Q: What is the target, and where does the antibody Fv sit on it?
The target sequence is: MTRSLKKGPFVADHLLKKIEDLNLKKEKKIIITWSRASTIVPTMIGHTIAVYNGQEHLPIYITDRMIGHKLGEFAPTRNFRGHTKSDKKSRR
The starting Fv is: VH: EVQLVQSGAEVKKPGSSVKVSCKASGYTFTRSYMHWVRQAPGQGLEWIGEILANSGRAKYNQKFKDRATLTVDKSTSTAYMELSSLRSEDTAVYYCARTNTLGTITSPDVWGQGTLVTVSS VL: DIQMTQSPSSVSASVGDRVTITCKASQSIGDKRAWYQQKPGKSPKLLIYKGNNLQSGVPSRFSDSGSGTDFTLTISSLQPEDFATYFCQQDKRGPSTFGGGTKVEIK

Here is the predicted structure of the unmutated complex.
């Protein structure tokens, strides 16, 4: 196995462990996390993950289309004091 | 009373661009994907792409990746689809449609009224 | 891309008839499928999602059955408001793809 195969997208250790435990038990419980920076990976599909947004944990039902997104992308903040932002460039 | 209201019909020349708007109301815009789907006259439905309203991250059907641009304006709850280098085969009704990220409905459940784009020389 | 082959292209039927519409996916999509109804000049309306889950407000005469590669929309007793074109959709893998449509017409 090469080093590149050992490096995957970031998933917080506690979150990954919770998901692995639930998948082993074949259970679907709501998973509570503060890890907005974790990337959605295939093992998460079908789970509901409640992600902290600065005030509350917002539930997100994980689907195939969400792979590669970060959890925080689905939990908008109301308290975020932001960068001036509007020009979403959509072409690559 | 979830609604998606699209901009009006457009007539365009080949080689030009069109930008279709889709204004959302009655739900939390930033907790949704917006999809864009087109339907050529008398034909089926073709998915163009999707954009996550909160982040602005878009994914595209490879067929359109070089010509389509999806954007959002969170302050007005409006999604946009721009299609460049128009050809006669781009003549179609263009729809926006949303998927809520809160619940288990995983398919677009609310659709805009459609925008006819006609491309003729 | 996952190809969705829908049949028949049209059905001529009477009120009260049982109507079936078949869709085949070129690879297994599990329950990542949906059905839409579209009337002339109108946008598509979601009927059924994620296998056999009826969207709110959709009558129980509509149902989905089948496998991840071969599945069927059934209208158990056709009503006047059901004359429309129906599409299947897969949402397992991008790009999302639709069947070619089935027009259900009055006999």
């Amino acid at each position: 196995m090469t080093r590149s195969l050992k490096k995957g997208p970031f998933v917080a250790d506690h979150l990954l462990k919770k998901i692995e435990d639930l998948n082993l038990k074949k259970e679907k419980k709501i998973i509570i996390t503060w890890s907005r920076a974790s990337t959605i990976v295939p093992t998460m599909i079908g789970h509901t993950i409640a992600v902290y947004n600065g005030q509350e944990h917002l539930p997100i039902y994980i689907t195939d289309r969400m792979i590669g997104h970060k959890l925080g992308e689905f939990a908008p903040t109301r308290n975020f004091r932001g960068h001036t932002k509007s020009d979403k460039k959509s072409r690559r | 009373e979830v609604q998606l209201v699209q901009s009006g019909a457009e007539v365009k020349k080949p080689g030009s661009s069109v930008k279709v708007s889709c204004k959302a109301s009655g739900y939390t815009f930033t907790r949704s994907y917006m999809h864009w789907v087109r339907q050529a006259p008398g034909q089926g439905l073709e998915w163009i792409g999707e954009i996550l309203a909160n982040s602005g991250r878009a994914k595209y059907n490879q067929k359109f990746k070089d010509r389509a641009t999806l954007t959002v304006d969170k302050s007005t709850s409006t999604a946009y689809m721009e299609l460049s280098s128009l050809r006669s085969e781009d003549t179609a009704v263009y729809y926006c449609a949303r998927t809520n990220t809160l619940g288990t409905i995983t398919s677009p459940d609310v659709w805009g009224q459609g925008t006819l784009v006609t491309v003729s020389s | 891309d996952i190809q969705m082959t829908q049949s028949p292209s049209s059905v001529s039927a009477s009120v009260g008839d049982r109507v079936t519409i078949t869709c085949k996916a070129s690879q297994s999509i599990g329950d990542k499928r949906a059905w839409y109804q579209q009337k002339p000049g109108k946008s598509p309306k979601l009927l059924i999602y994620k296998g056999n889950n009826l969207q709110s407000g959709v009558p129980s005469r509509f149902s989905d059955s089948g496998s991840g590669t071969d599945f069927t929309l059934t209208i158990s007793s056709l009503q006047p408001e059901d004359f429309a074109t129906y599409f299947c959709q897969q949402d397992k893998r991008g790009p999302s793809t639709f069947g070619g449509g089935t027009k259900v017409e009055i006999k």

A: The target is small ribosomal subunit protein uS19c. The site runs from a strand, L58 to Y61, through helical turns and loops carrying D64, R65, M66, H69, E73, F74 and P76. All structures and binding changes here are computed, not measured, reflecting how a prediction rates each variant's interface. Numbering is sequential along each chain, and residues without a heavy-chain or light-chain label are the target's.

Q: What does light-chain K50W do?

A: It is predicted to weaken binding. The lysine in CDR-L2 hydrogen-bonds to Y61, whereas tryptophan rests against Y61 and T63. The pose shifts, perhaps to fit the larger ring, and heavy-chain R31, T101 and T104 lose their respective contacts with P59, M66 and Y61. The starting design remains the template, the best so far.

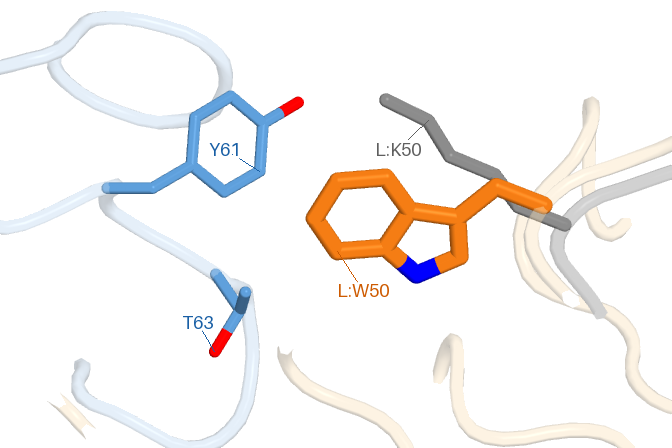
Light-chain K50W beside Y61 and T63, with the old side chain gray, the new one orange and target residues blue. These views use one predicted model apiece and draw its polar contacts as dashes; the text counts only contacts that most of the models share.

Q: And heavy-chain T104M, in CDR-H3?

A: Predicted binding weakens. Methionine lies against Y61 as threonine does, but the pose moves: heavy-chain R57 gains packing with E73, while heavy-chain T106 comes off Y61. The longer side chain may be awkward here.

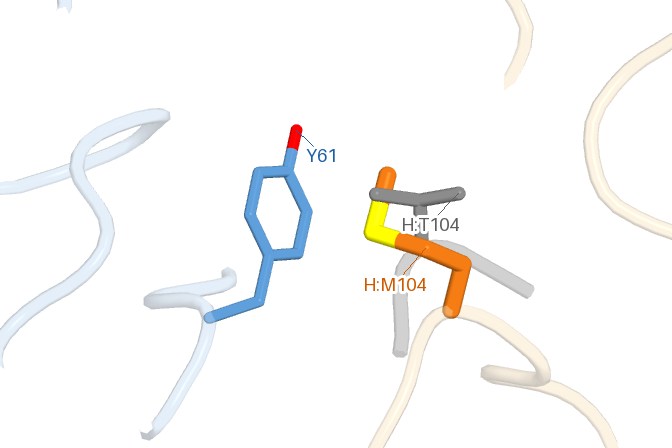
Heavy-chain T104M beside Y61.

Q: What about heavy-chain S55D, in CDR-H2?

A: This substitution is predicted to weaken binding greatly. Serine sits against E73 and hydrogen-bonds to it, while the variant cannot be placed reliably. Aspartate probably trades that bond for repulsion between negative charges.

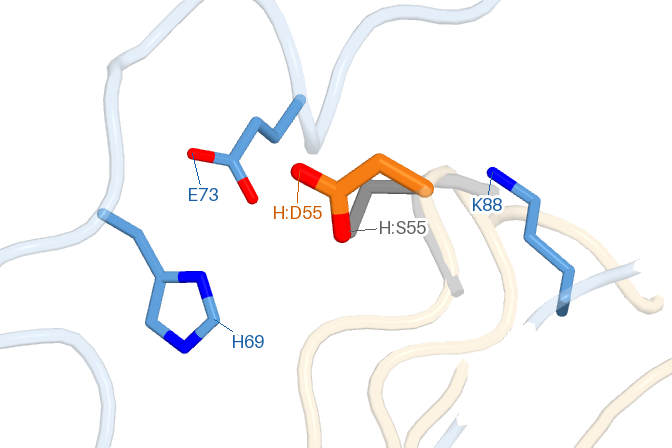
Heavy-chain S55D laid onto the template's pose, near H69, E73 and K88.

Q: How does heavy-chain T104N fare?

A: Predicted binding is essentially unchanged, and the template stays. Threonine leans on Y61 and asparagine only grazes it, suggesting that this packing contributes little.

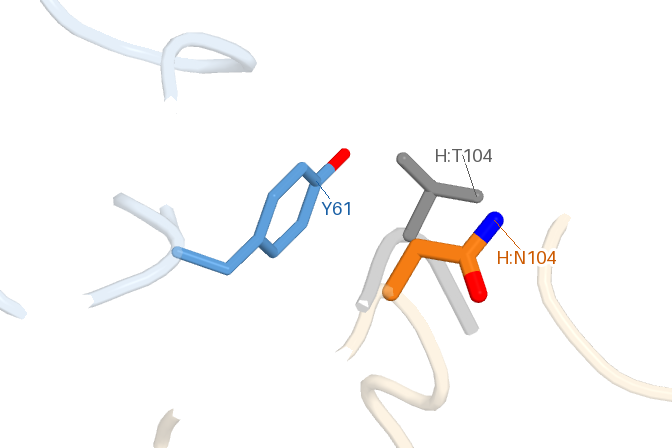
Heavy-chain T104N next to Y61.

Q: What happens with heavy-chain T101Y?

A: Binding is expected to weaken. This CDR-H3 threonine nestles against M66 and F74. Tyrosine meets I60 and F74 instead, and hydrogen-bonds to the F74 backbone. However, the pose shifts, heavy-chain R31 loses its bond to the P59 backbone, and heavy-chain T104 leaves Y61. The disturbance seems to outweigh the new contacts.

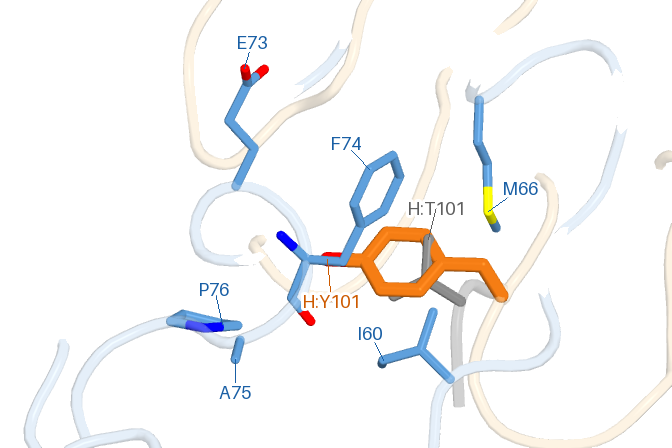
Heavy-chain T101Y near I60, M66 and F74, with the old binder laid onto the new pose.

Q: And heavy-chain R31D, in CDR-H1?

A: It is predicted to weaken binding sharply. Arginine stretches along L58 and P76 and hydrogen-bonds to the backbones of P59 and F74. With aspartate, no dependable pose emerges, plausibly because it lacks both the reach and the hydrogen-bond donors.

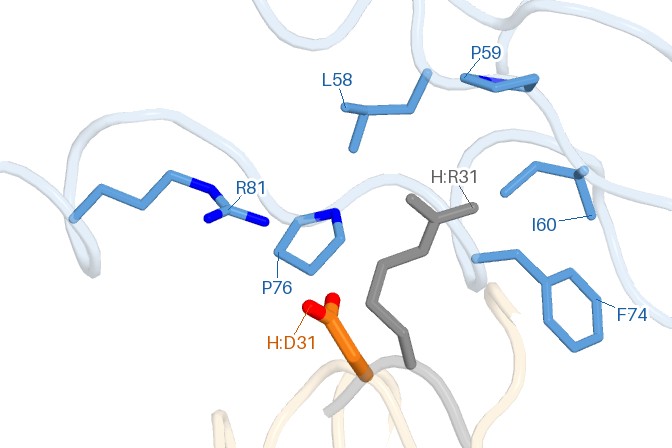
Heavy-chain R31D with L58, P59, F74 and P76.

Q: What does heavy-chain N54S do?

A: Modelled binding weakens. The CDR-H2 asparagine hydrogen-bonds to the E73 backbone and fits against E73 and P76. The variant's placement is uncertain, but serine may be too short to keep those contacts.

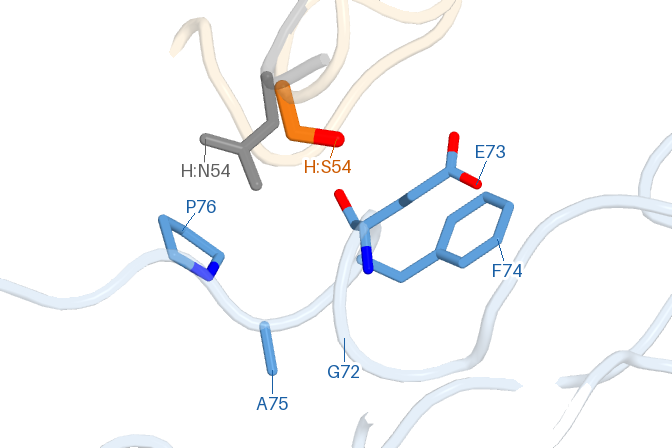
Heavy-chain N54S laid onto the template's pose, near E73 and P76.

Q: How about heavy-chain Y33F?

A: This is predicted to strengthen binding, and the variant becomes the template. The CDR-H1 ring keeps its packing against R65, M66 and F74, giving up only the hydroxyl and its hydrogen bond to H69. That bond may not repay the cost of pulling a polar group out of water.

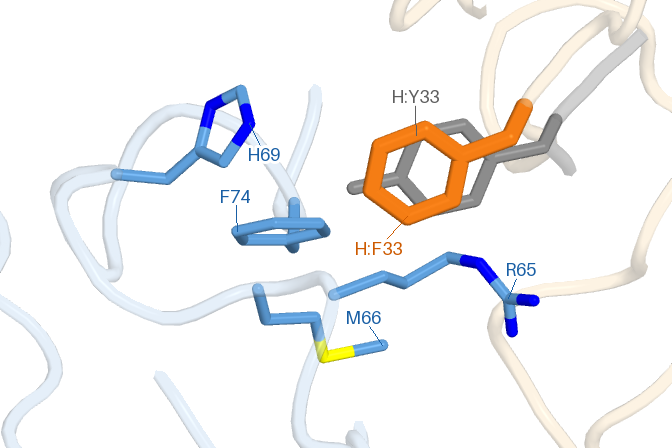
Heavy-chain Y33F among R65, M66, H69 and F74.

Q: What comes of heavy-chain G103D?

A: Predicted binding strengthens, so the substitution is carried forward. Glycine and aspartate both only brush Y61. Elsewhere, heavy-chain T101 gains a backbone-to-backbone hydrogen bond with Y61, and heavy-chain R31 regains its starting bond to the F74 backbone. Replacing flexible glycine may steady CDR-H3 against the strand.

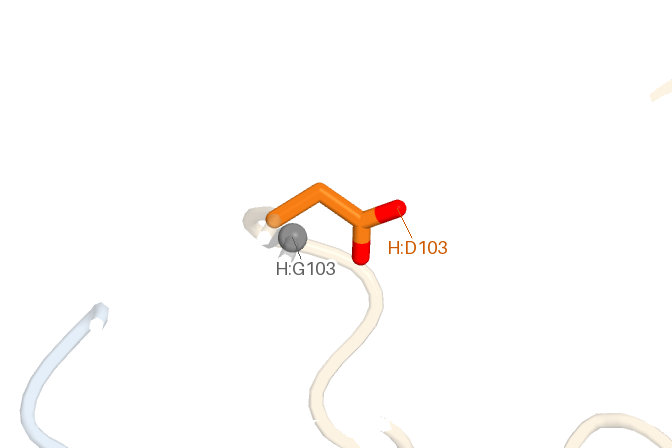
Heavy-chain G103D, with no target residue close enough to draw.

Q: And its neighbour, heavy-chain L102I?

A: It too is predicted to strengthen binding, and joins the template. Leucine and isoleucine alike make only glancing contact with P59 and Y61, so the contacts do not explain the gain.

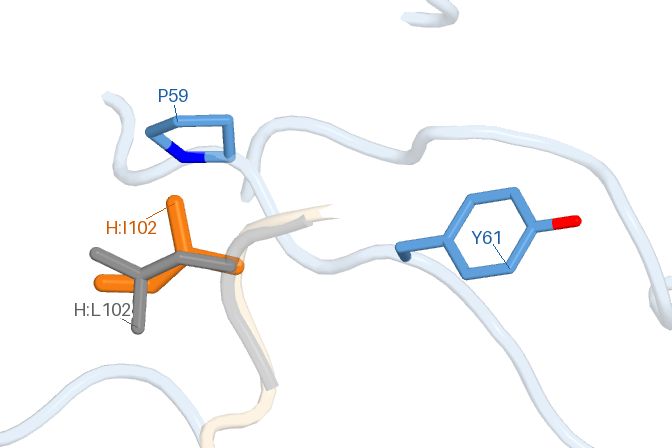
Heavy-chain L102I near P59 and Y61.

Q: What does heavy-chain T30W do?

A: A large weakening of binding is predicted. The CDR-H1 threonine rests on P76, and tryptophan covers both P76 and L58. Heavy-chain R31 loses its packing with those same residues, along with its bond to the F74 backbone. The ring apparently displaces a more valuable neighbour.

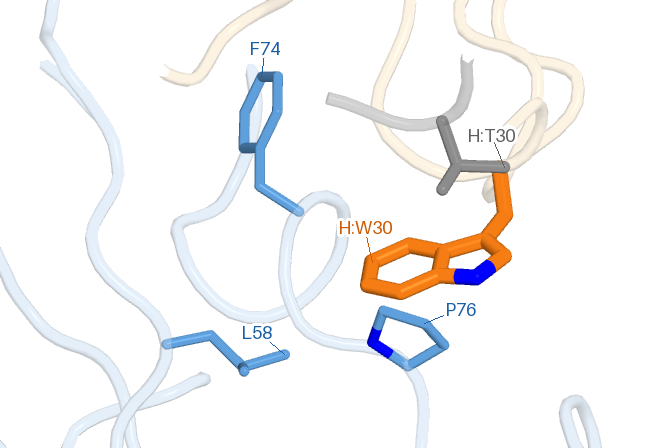
Heavy-chain T30W with L58, F74 and P76.

Q: How does light-chain D91Q fare?

A: Computed binding holds about steady, and the template keeps aspartate. That CDR-L3 residue forms a salt bridge with R65, whereas glutamine scarcely reaches D64 or R65. The bridge seems dispensable, perhaps because heavy-chain E50 also pairs with R65.

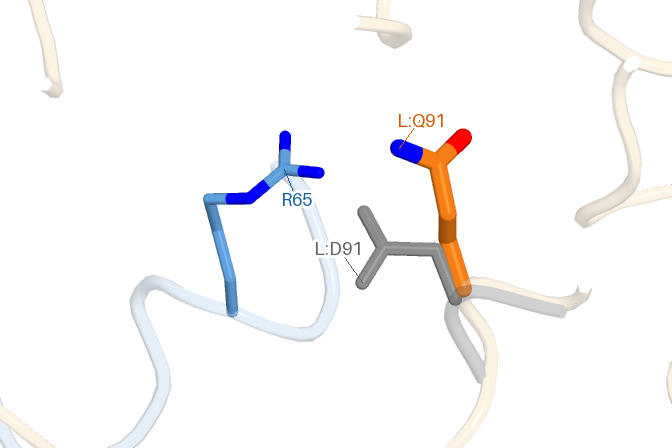
Light-chain D91Q beside R65.

Q: What about light-chain K32Y, in CDR-L1?

A: It is predicted to weaken binding. In the template, lysine forms a salt bridge with D64, while tyrosine merely skims I45. Light-chain K92 loses its own bridge to D64 as well, so positive charge here appears useful.

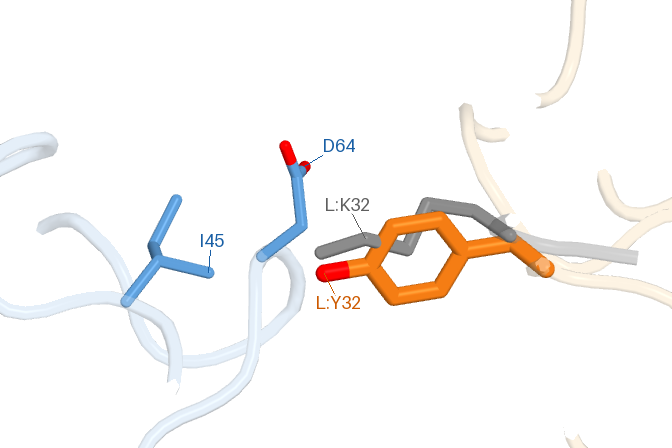
Light-chain K32Y with I45 and D64.

Q: And heavy-chain T104D?

A: Predicted binding is much the same, so the template stands. Aspartate lies against Y61 as threonine does, suggesting that this position tolerates small polar side chains, even an acidic one.

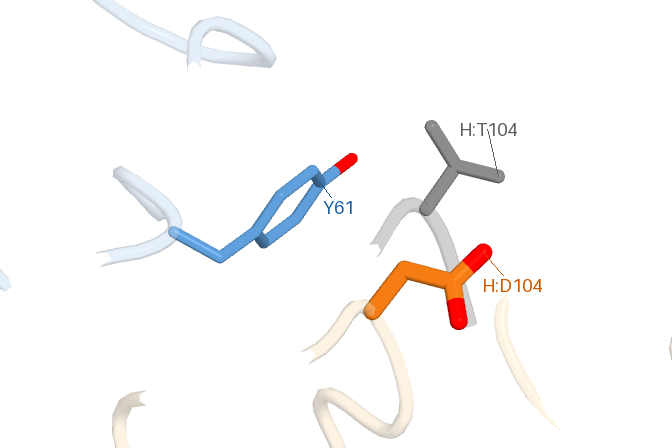
Heavy-chain T104D beside Y61.

Q: What happens with heavy-chain D103W?

A: Binding is expected to weaken, and aspartate stays. Neither side chain has much contact with Y61, so the contacts leave this unexplained. It does suggest that simply replacing the original glycine may not be the whole benefit of aspartate.

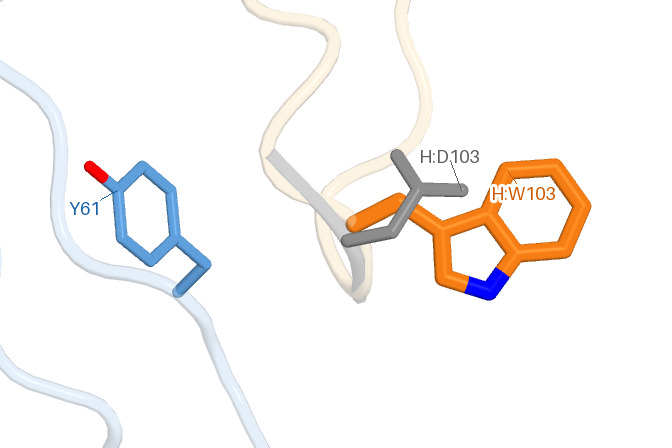
Heavy-chain D103W near Y61.

Q: Which design comes out best overall?

A: The variant with heavy-chain Y33F/L102I/G103D and an unchanged light chain. It is predicted to bind far more strongly than the start, with a confidently modelled interface.
Its sequence is: VH: EVQLVQSGAEVKKPGSSVKVSCKASGYTFTRSFMHWVRQAPGQGLEWIGEILANSGRAKYNQKFKDRATLTVDKSTSTAYMELSSLRSEDTAVYYCARTNTIDTITSPDVWGQGTLVTVSS VL: DIQMTQSPSSVSASVGDRVTITCKASQSIGDKRAWYQQKPGKSPKLLIYKGNNLQSGVPSRFSDSGSGTDFTLTISSLQPEDFATYFCQQDKRGPSTFGGGTKVEIK

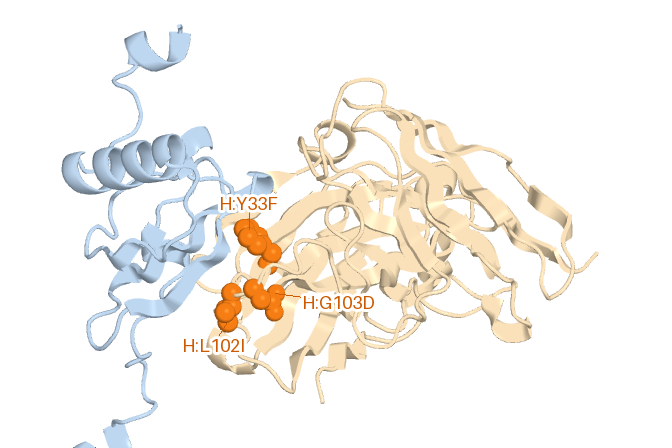
The whole final complex, with the target pale blue, the binder pale orange and side chains that differ from the start as orange spheres.

Q: What does this target want from a binder?

A: The predictions favor a long hydrogen-bond donor, heavy-chain R31, lying across L58 and P76, and an aromatic ring without a hydroxyl, heavy-chain F33, against R65, M66 and F74. Around E73 they favor the neutral donors heavy-chain N54 and S55, alongside a salt bridge from heavy-chain R57. Opposite charges also pair light-chain K32 and K92 with D64, and heavy-chain E50 with R65. In CDR-H3, they favor compact heavy-chain T101 on M66 and F74, followed by isoleucine and aspartate, although those two hardly touch the target.

Heavy-chain position 104 accepts small polar residues, and light-chain position 91 accepts glutamine. The predictions argue against aspartate at heavy-chain positions 31 and 55, and against the bulkier replacements tried at heavy-chain positions 30, 101, 103 and 104 and light-chain positions 32 and 50. On this surface, a larger side chain's new contacts often come at its neighbours' expense.